Scientist: The target is a DUF6883 domain-containing protein from Selenomonas.

Its sequence: MTLEIRGYGIAVFPKEKLTQYALNPAKDKHKAEAFYSALGYQIQDAEELMRNVSLHINDFAAVEKPDNGYGKRFQIRMALTGKNGKTANVMTAWIQDKDTEVVRLISIYVTR

The starting antibody Fv: VH: QVQLVQSGAEVKKPGASVKVSCKASGYNIDDLLIHWVRQAPGQGLEWMGRILFKYGNTKYAPRLQDRVTMTRDTSTSTVYMELSSLRSEDTAVYYCARLPTTSKVYWGQGTTVTVSS VL: DVVMTQSPLSLPVTLGQPASISCKSSQSLERPSGKANLNWFQQRPGQSPRRLIYEASNRDSGVPDRFSGSGSGTDFTLKISRVEAEDVGVYYCMQNFFAPYTFGQGTRLEIK

Computed backbone of the complex, before any changes:
Amino acid sequence: MTLEIRGYGIAVFPKEKLTQYALNPAKDKHKAEAFYSALGYQIQDAEELMRNVSLHINDFAAVEKPDNGYGKRFQIRMALTGKNGKTANVMTAWIQDKDTEVVRLISIYVTR
Amino acid sequence: QVQLVQSGAEVKKPGASVKVSCKASGYNIDDLLIHWVRQAPGQGLEWMGRILFKYGNTKYAPRLQDRVTMTRDTSTSTVYMELSSLRSEDTAVYYCARLPTTSKVYWGQGTTVTVSS
Amino acid sequence: DVVMTQSPLSLPVTLGQPASISCKSSQSLERPSGKANLNWFQQRPGQSPRRLIYEASNRDSGVPDRFSGSGSGTDFTLKISRVEAEDVGVYYCMQNFFAPYTFGQGTRLEIK
């Protein structure tokens, strides 16, 4: 999946970041349980979570990290309403590749 | 380094279509984001859209989105821009370009498209 | 679409004298970090455009230090401290904060 992040351009949001890690209790039990309990998302809901992020990510401010020479890093913390009707904060961490300008997702998780 | 080599000049009649090619060469082309920018004679620059080479995802300028199509051929490392229902105001030099925010910019040599009756 | 407005549109300059070009955007181009997605391009007669400045104030590789950019938010300036004969051409500002990316009308710099 791709989406536009204003000020940073095109972002690649691969489904496997969710199905292999963030929503996969076999790989990250704590992170996956937090998504289910806070927002009602399980591994089969990966595309629905991706759509929710895509629809709302430009409503929230980015916080840029210092440049370490490998790319531009930033985080966007979003208040999202999940499929269970509850609202929770979701942190997304991104890196913009220096050469390609393409933004890639580093991590996604439920946060306070 | 990325090099962008475009196809040759085209002369078209109103109502026709034109397809301009842009062959990319260099290291690590899979993540290549190619923009198309055009310039009518004596006029400024107009961004037409972009294509992400690896996945084929596109974004078009709203003014052109009904007439422009961008595609790629991964086997030849080539992107294409097709503009349909040509009008005289589509007469321009068409550039493909890499326009990264902080690293080196590369432009194709430009392709002149002339639309005349 | 974000409208980019340059002034002046025609700029005759005596060799060795300074030149200044203004660019105004219809919306803020500033990322939360304070950096702006504002670029300056030079196009010499018969050539493809060349980027001079990115992020409002950073010179691109190989650009002489007589070129400088400044500004924030919606108001930006390109300055040439001492105009040389090779500086003849058209100068464009461009924003890459919002898609579609948009250019100013151009400023034609000529030696008088």

Colleague: Every structure and outcome here is a prediction, and none comes from a measurement.

Scientist: Numbering each chain sequentially, would VH T101R, in CDR-H3, tighten or loosen the grip on the target?

Colleague: Tighten it, the predictions say. The threonine only grazes target K72, Q96 and E101, whereas arginine lies against target Y8 and hydrogen bonds to Q96, so its longer reach probably helps. Among other shifts, VL K35 gains a salt bridge to target E64, and VH S103 loses a hydrogen bond to the target backbone. This mutant becomes the reference, the design that replacements are made in and compared with.

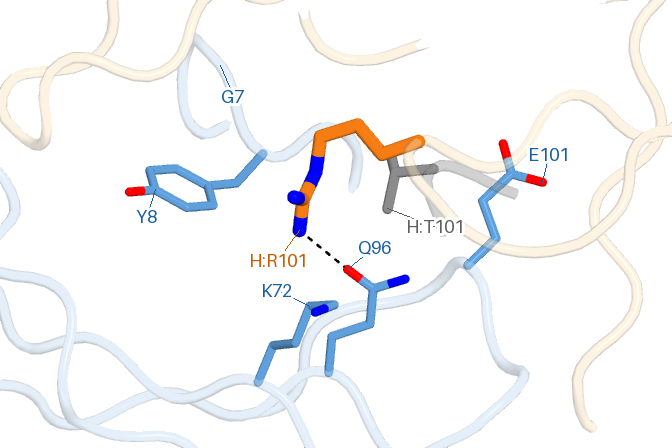
VH T101R, with the old side chain gray, the new one orange, and target residues including Y8, K72 and Q96 blue. Only one of the repeated predictions is pictured each time, with dashes for its possible hydrogen bonds; the text goes by what most predictions agree on, which may be fewer bonds.

Scientist: Imagine a mutant that differs from the reference only by VH P100K, next door. How would its affinity compare?

Colleague: Lower predicted affinity. Proline rests on target E101, while lysine lies along target D99 and T100 and hydrogen bonds to the D99 backbone. Those contacts apparently don't repay the lost E101 packing, and proline's rigid ring may also help shape CDR-H3.

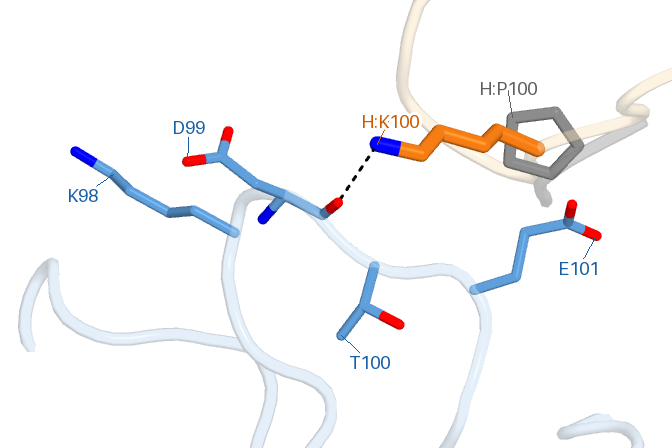
VH P100K beside target D99, T100 and E101.

Scientist: Would the VH D31R mutant, in CDR-H1, bind more weakly than the reference, or more strongly?

Colleague: Probably neither; the two are predicted to be roughly equal. Aspartate touches target T100. Arginine instead forms a salt bridge with target D97 and meets V102, but comes close to the positive target R104. Attraction and repulsion may cancel, and the aspartate stays.

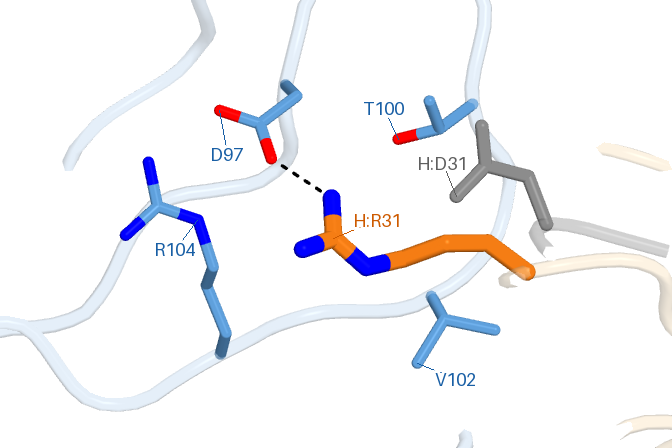
VH D31R with target D97, T100, V102 and R104.

Scientist: Would VL R31G, in CDR-L1, tighten or loosen the grip?

Colleague: Loosen it, as modelled. The arginine lies against target G7 and Y8 and pairs with the negative E64. Glycine has no side chain and keeps no lasting contact. The hydrogen bonds from VL N37 to target G7 and from VH R101 to target Q96 also go, so the arginine may steady its surroundings.

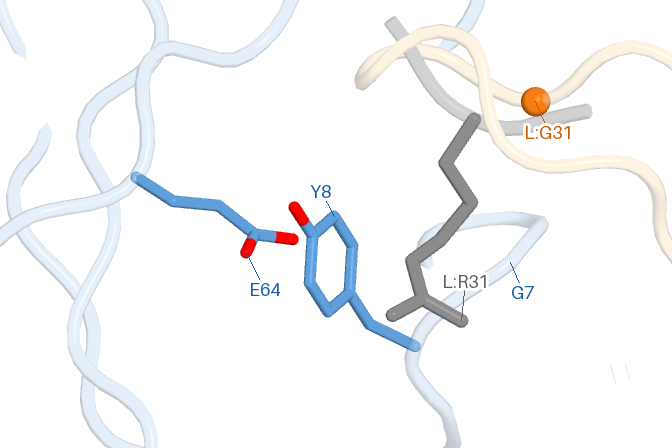
VL R31G near target G7, Y8 and E64.

Scientist: Suppose the only difference is VL R31W. How would the affinity compare?

Colleague: It is computed to be lower than the reference's. Tryptophan spreads over target R6, F60, A61 and A62 and hydrogen bonds to the R6 backbone. But target E64 loses both the arginine's salt bridge and its hydrogen bond from VL S33. Broad packing seems a poor substitute for the charge pair.

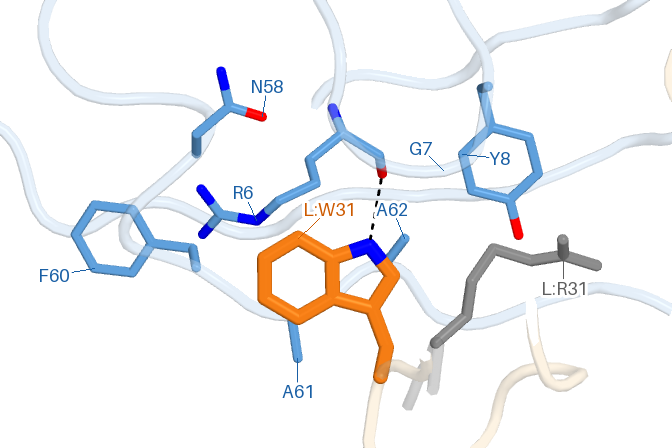
VL R31W among target residues including R6, F60, A61 and A62.

Scientist: Would a mutant with VH H35R in CDR-H1 and VL P32I in CDR-L1 bind more weakly or more strongly?

Colleague: About equally, by prediction, so neither replacement is kept. At VH 35, a hydrogen bond to target E101 becomes a salt bridge. At VL 32, isoleucine touches target A61 as proline does, while neighbouring VL S33 loses its hydrogen bond to target E64. The replacements could each be neutral or could offset one another.

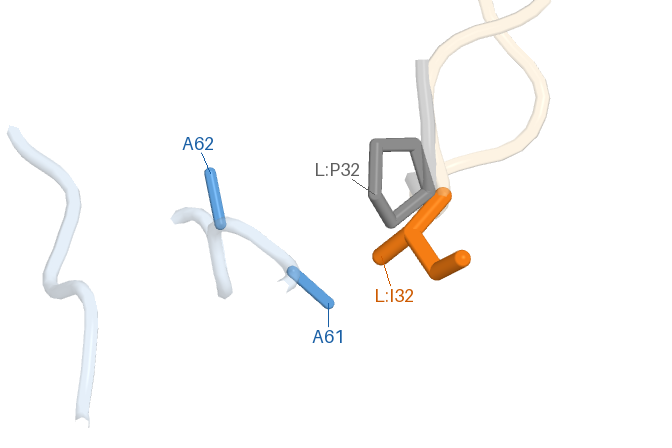
VL P32I next to target A61 and A62.

Scientist: What would VH N57I in CDR-H2, together with VL S33Y in CDR-L1, do to the grip?

Colleague: The expected effect is to loosen it. Isoleucine still touches target T2 but cannot make asparagine's hydrogen bond to it. Tyrosine settles on target V63, giving up serine's hydrogen bond to E64, and VL K35 loses its bridge to that glutamate. Lost polar pairing is a plausible cause, though either replacement could be responsible.

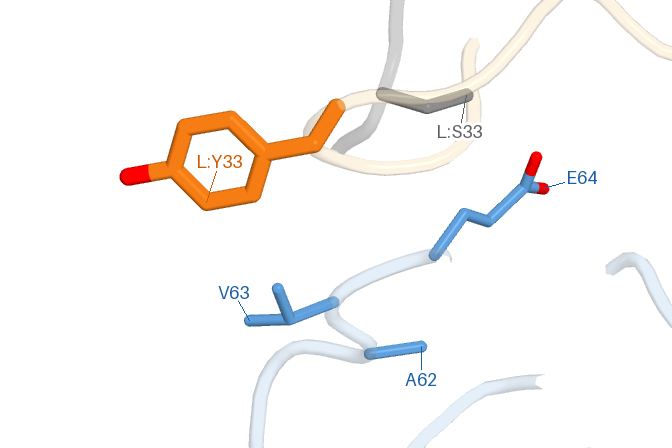
VL S33Y alongside target A62, V63 and E64.

Scientist: Picture the reference with VH R50M in CDR-H2 and VL F97Q in CDR-L3. Where would its affinity fall?

Colleague: Below the reference's, in the predictions. Methionine touches target I10 but has no charge to continue arginine's salt bridge with E4. Glutamine keeps the contact with target R6 and the backbone-to-backbone hydrogen bond with G7, yet lacks the ring's packing against G7. Either loss could matter, and VH R101 also lets go of target Q96.

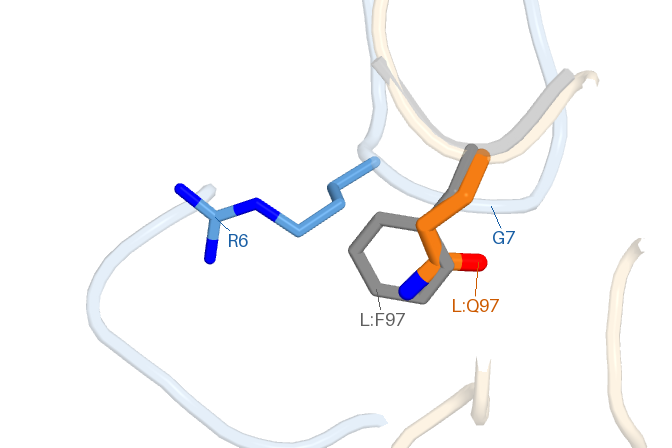
VL F97Q with target R6 and G7.

Scientist: Would the VL R31F mutant bind more weakly than the reference, or more strongly?

Colleague: More weakly, most likely, going by the model. Phenylalanine covers target G7 and Y8 as arginine does, but cannot form the salt bridge to E64. Since the packing survives, this points to the charge as an important part of what arginine supplies.

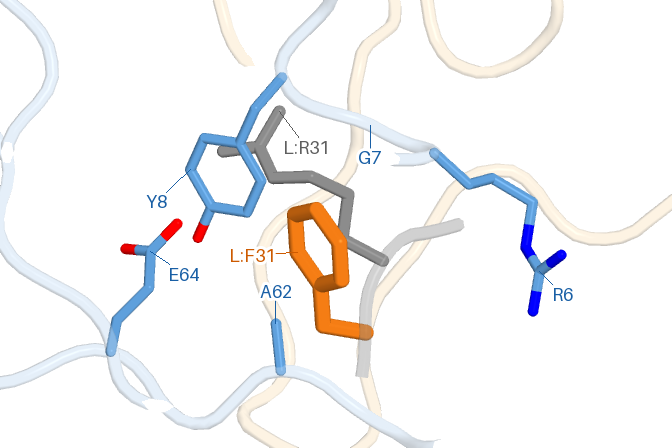
VL R31F amid target residues including G7, Y8 and E64.

Scientist: Would VL Y101W, in CDR-L3, tighten or loosen the hold?

Colleague: Likely neither, as computed. Tyrosine only brushes target G9, and tryptophan only brushes target E101. Neither ring engages much, which may be why enlarging it makes little difference. The tyrosine stays.

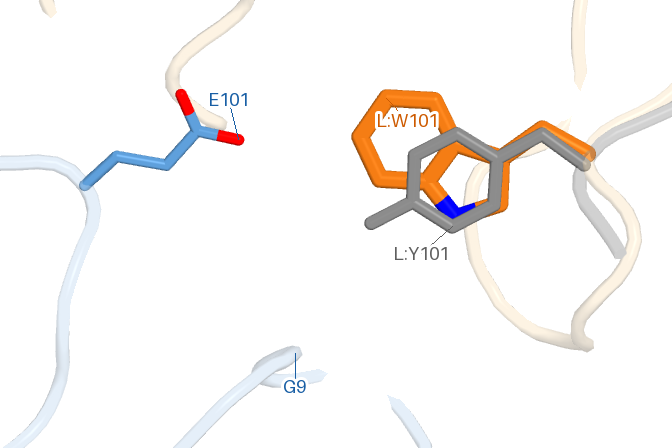
VL Y101W near target G9 and E101.

Scientist: Imagine VH R101F as the sole replacement. How would the affinity compare?

Colleague: Comparable predicted affinity, so arginine remains. Phenylalanine sits against target G7 and Y8, with no hydrogen bond to Q96. Both it and arginine reach target Y8, which the starting threonine does not, so that packing may matter more here than a positive charge.

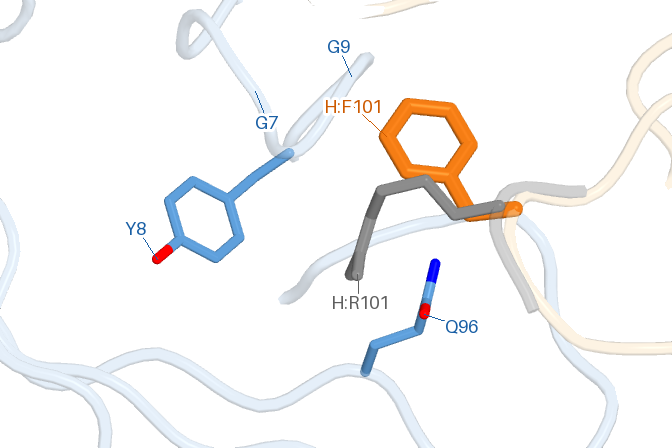
VH R101F beside target G7, Y8, G9 and Q96.

Scientist: Would VH L33K in CDR-H1, combined with VH R101Q, make binding weaker or stronger?

Colleague: Far weaker, according to the prediction. Lysine keeps leucine's contact with target I10 but loses the one with E101. Glutamine gives up the packing against target Y8, although it keeps the Q96 hydrogen bond, and CDR-H3 gains others to target G7, D99 and E101. Lost packing and a lysine with no salt bridge to the target might outweigh those bonds, but the replacements' effects can't be separated.

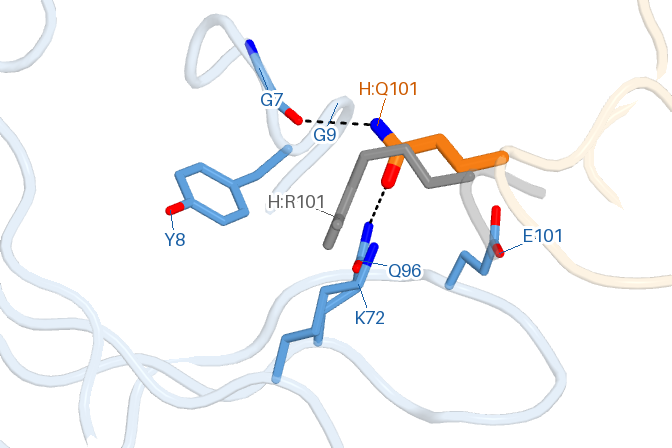
VH R101Q with target residues including G7, Y8, Q96 and E101.

Scientist: Would VH L33V alone tighten or loosen the grip?

Colleague: It is predicted to tighten it. Valine drops leucine's contact with target I10 but stays against E101, and VH H35 now packs against that glutamate too. The shorter side chain may let target E101 settle more snugly. This mutant, which also carries VH T101R, becomes the reference.

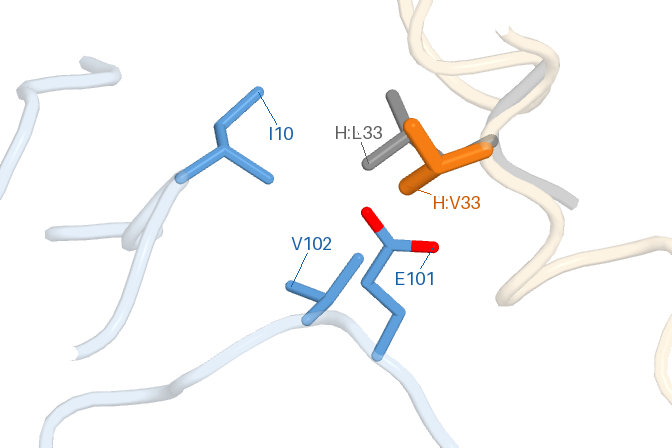
VH L33V next to target I10, E101 and V102.

Scientist: Take that reference and change only VL R31N. How would the affinity compare?

Colleague: Much lower, as modelled. Asparagine merely skims target Y8 and E64, so arginine's packing and salt bridge both go. The hydrogen bonds from VL N37 to target G7 and from VH R101 to target Q96 disappear, and VH P100 comes off target E101. A short, neutral side chain seems unable to do either of arginine's jobs.

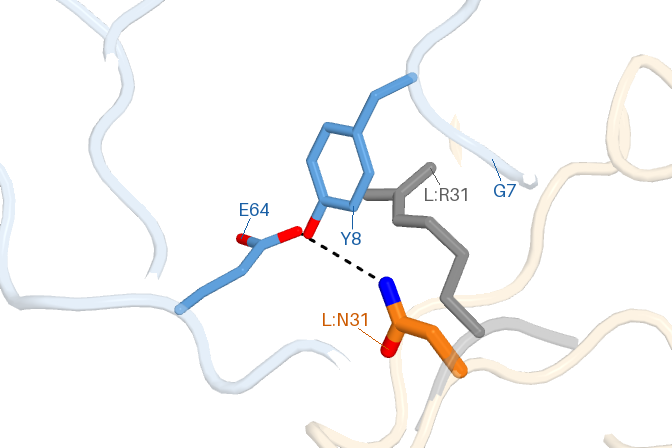
VL R31N beside target G7, Y8 and E64.

Scientist: Would the VH D31H mutant be a weaker binder or a stronger one?

Colleague: Probably neither; its computed binding is about the same, and it isn't kept. Histidine exchanges aspartate's contact with target T100 for one with V102. With aspartate, arginine and histidine faring alike, this position looks tolerant.

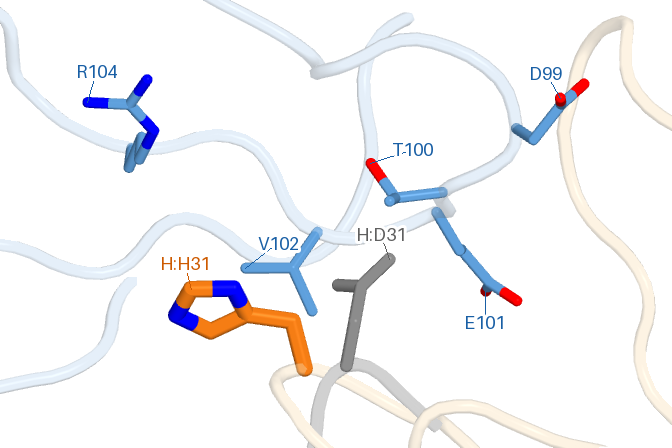
VH D31H near target residues including T100, V102 and R104.

Scientist: Would VH T102D in CDR-H3, with VL L29V in CDR-L1, tighten or loosen the grip?

Colleague: Tighten it, by prediction, and both replacements join the reference. The threonine has no stable contact with the target, whereas aspartate lies against target K72, forms a salt bridge with it and hydrogen bonds to Q96. Neither leucine nor valine at VL 29 makes a lasting target contact. That suggests the new charge pair is responsible, but no mutant separates the two replacements.

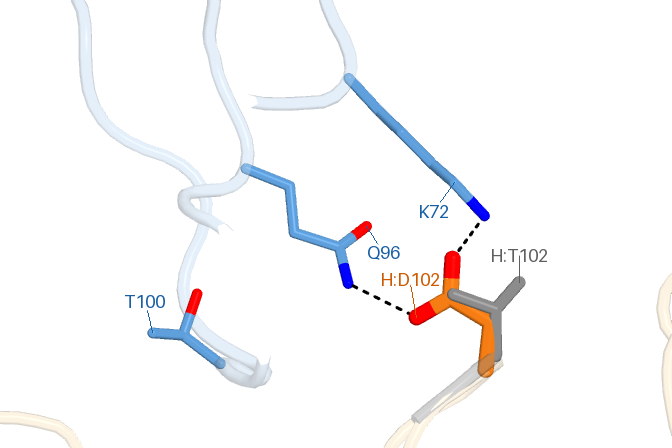
VH T102D with target K72, Q96 and T100.

Scientist: Which design ranks best overall?

Colleague: The one carrying VH L33V, VH T101R, VH T102D and VL L29V. It is predicted to bind far better than the start, and its interface is modelled with confidence.

Its sequence: VH: QVQLVQSGAEVKKPGASVKVSCKASGYNIDDLVIHWVRQAPGQGLEWMGRILFKYGNTKYAPRLQDRVTMTRDTSTSTVYMELSSLRSEDTAVYYCARLPRDSKVYWGQGTTVTVSS VL: DVVMTQSPLSLPVTLGQPASISCKSSQSVERPSGKANLNWFQQRPGQSPRRLIYEASNRDSGVPDRFSGSGSGTDFTLKISRVEAEDVGVYYCMQNFFAPYTFGQGTRLEIK

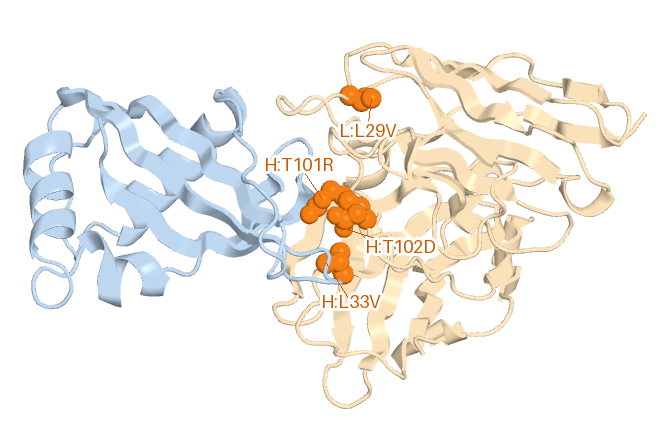
The whole final complex, with the target pale blue, the binder pale orange and the side chains that differ from the start as orange spheres.

Scientist: So what does this target want from a binder?

Colleague: The predictions favor packing around target G7 and Y8, with complementary charges nearby. The clearest preference is arginine at VL 31, which covers that patch and pairs with target E64, supported by VL S33 and VL K35. VH 101 does well with a large side chain that reaches target Y8, either arginine or phenylalanine. Aspartate at VH 102 suits target K72, though its benefit appears only alongside VL L29V.

Around target E101, they favor a compact hydrophobic valine at VH 33 and proline at VH 100, with a hydrogen bond donor at VH 35. The best design also keeps VH R50 paired with target E4, VH N57 bonded to target T2, and VL F97 against target R6 and G7, although the evidence for these comes from double mutants. VH 31 and VL 101 appear to leave room for choice.

The predictions argue against uncharged residues at VL 31, lysine at VH 100 and, less certainly, lysine at VH 33 or trading polar pairs for packing alone. New contacts seem most useful when the existing packing and charge pairs largely stay in place.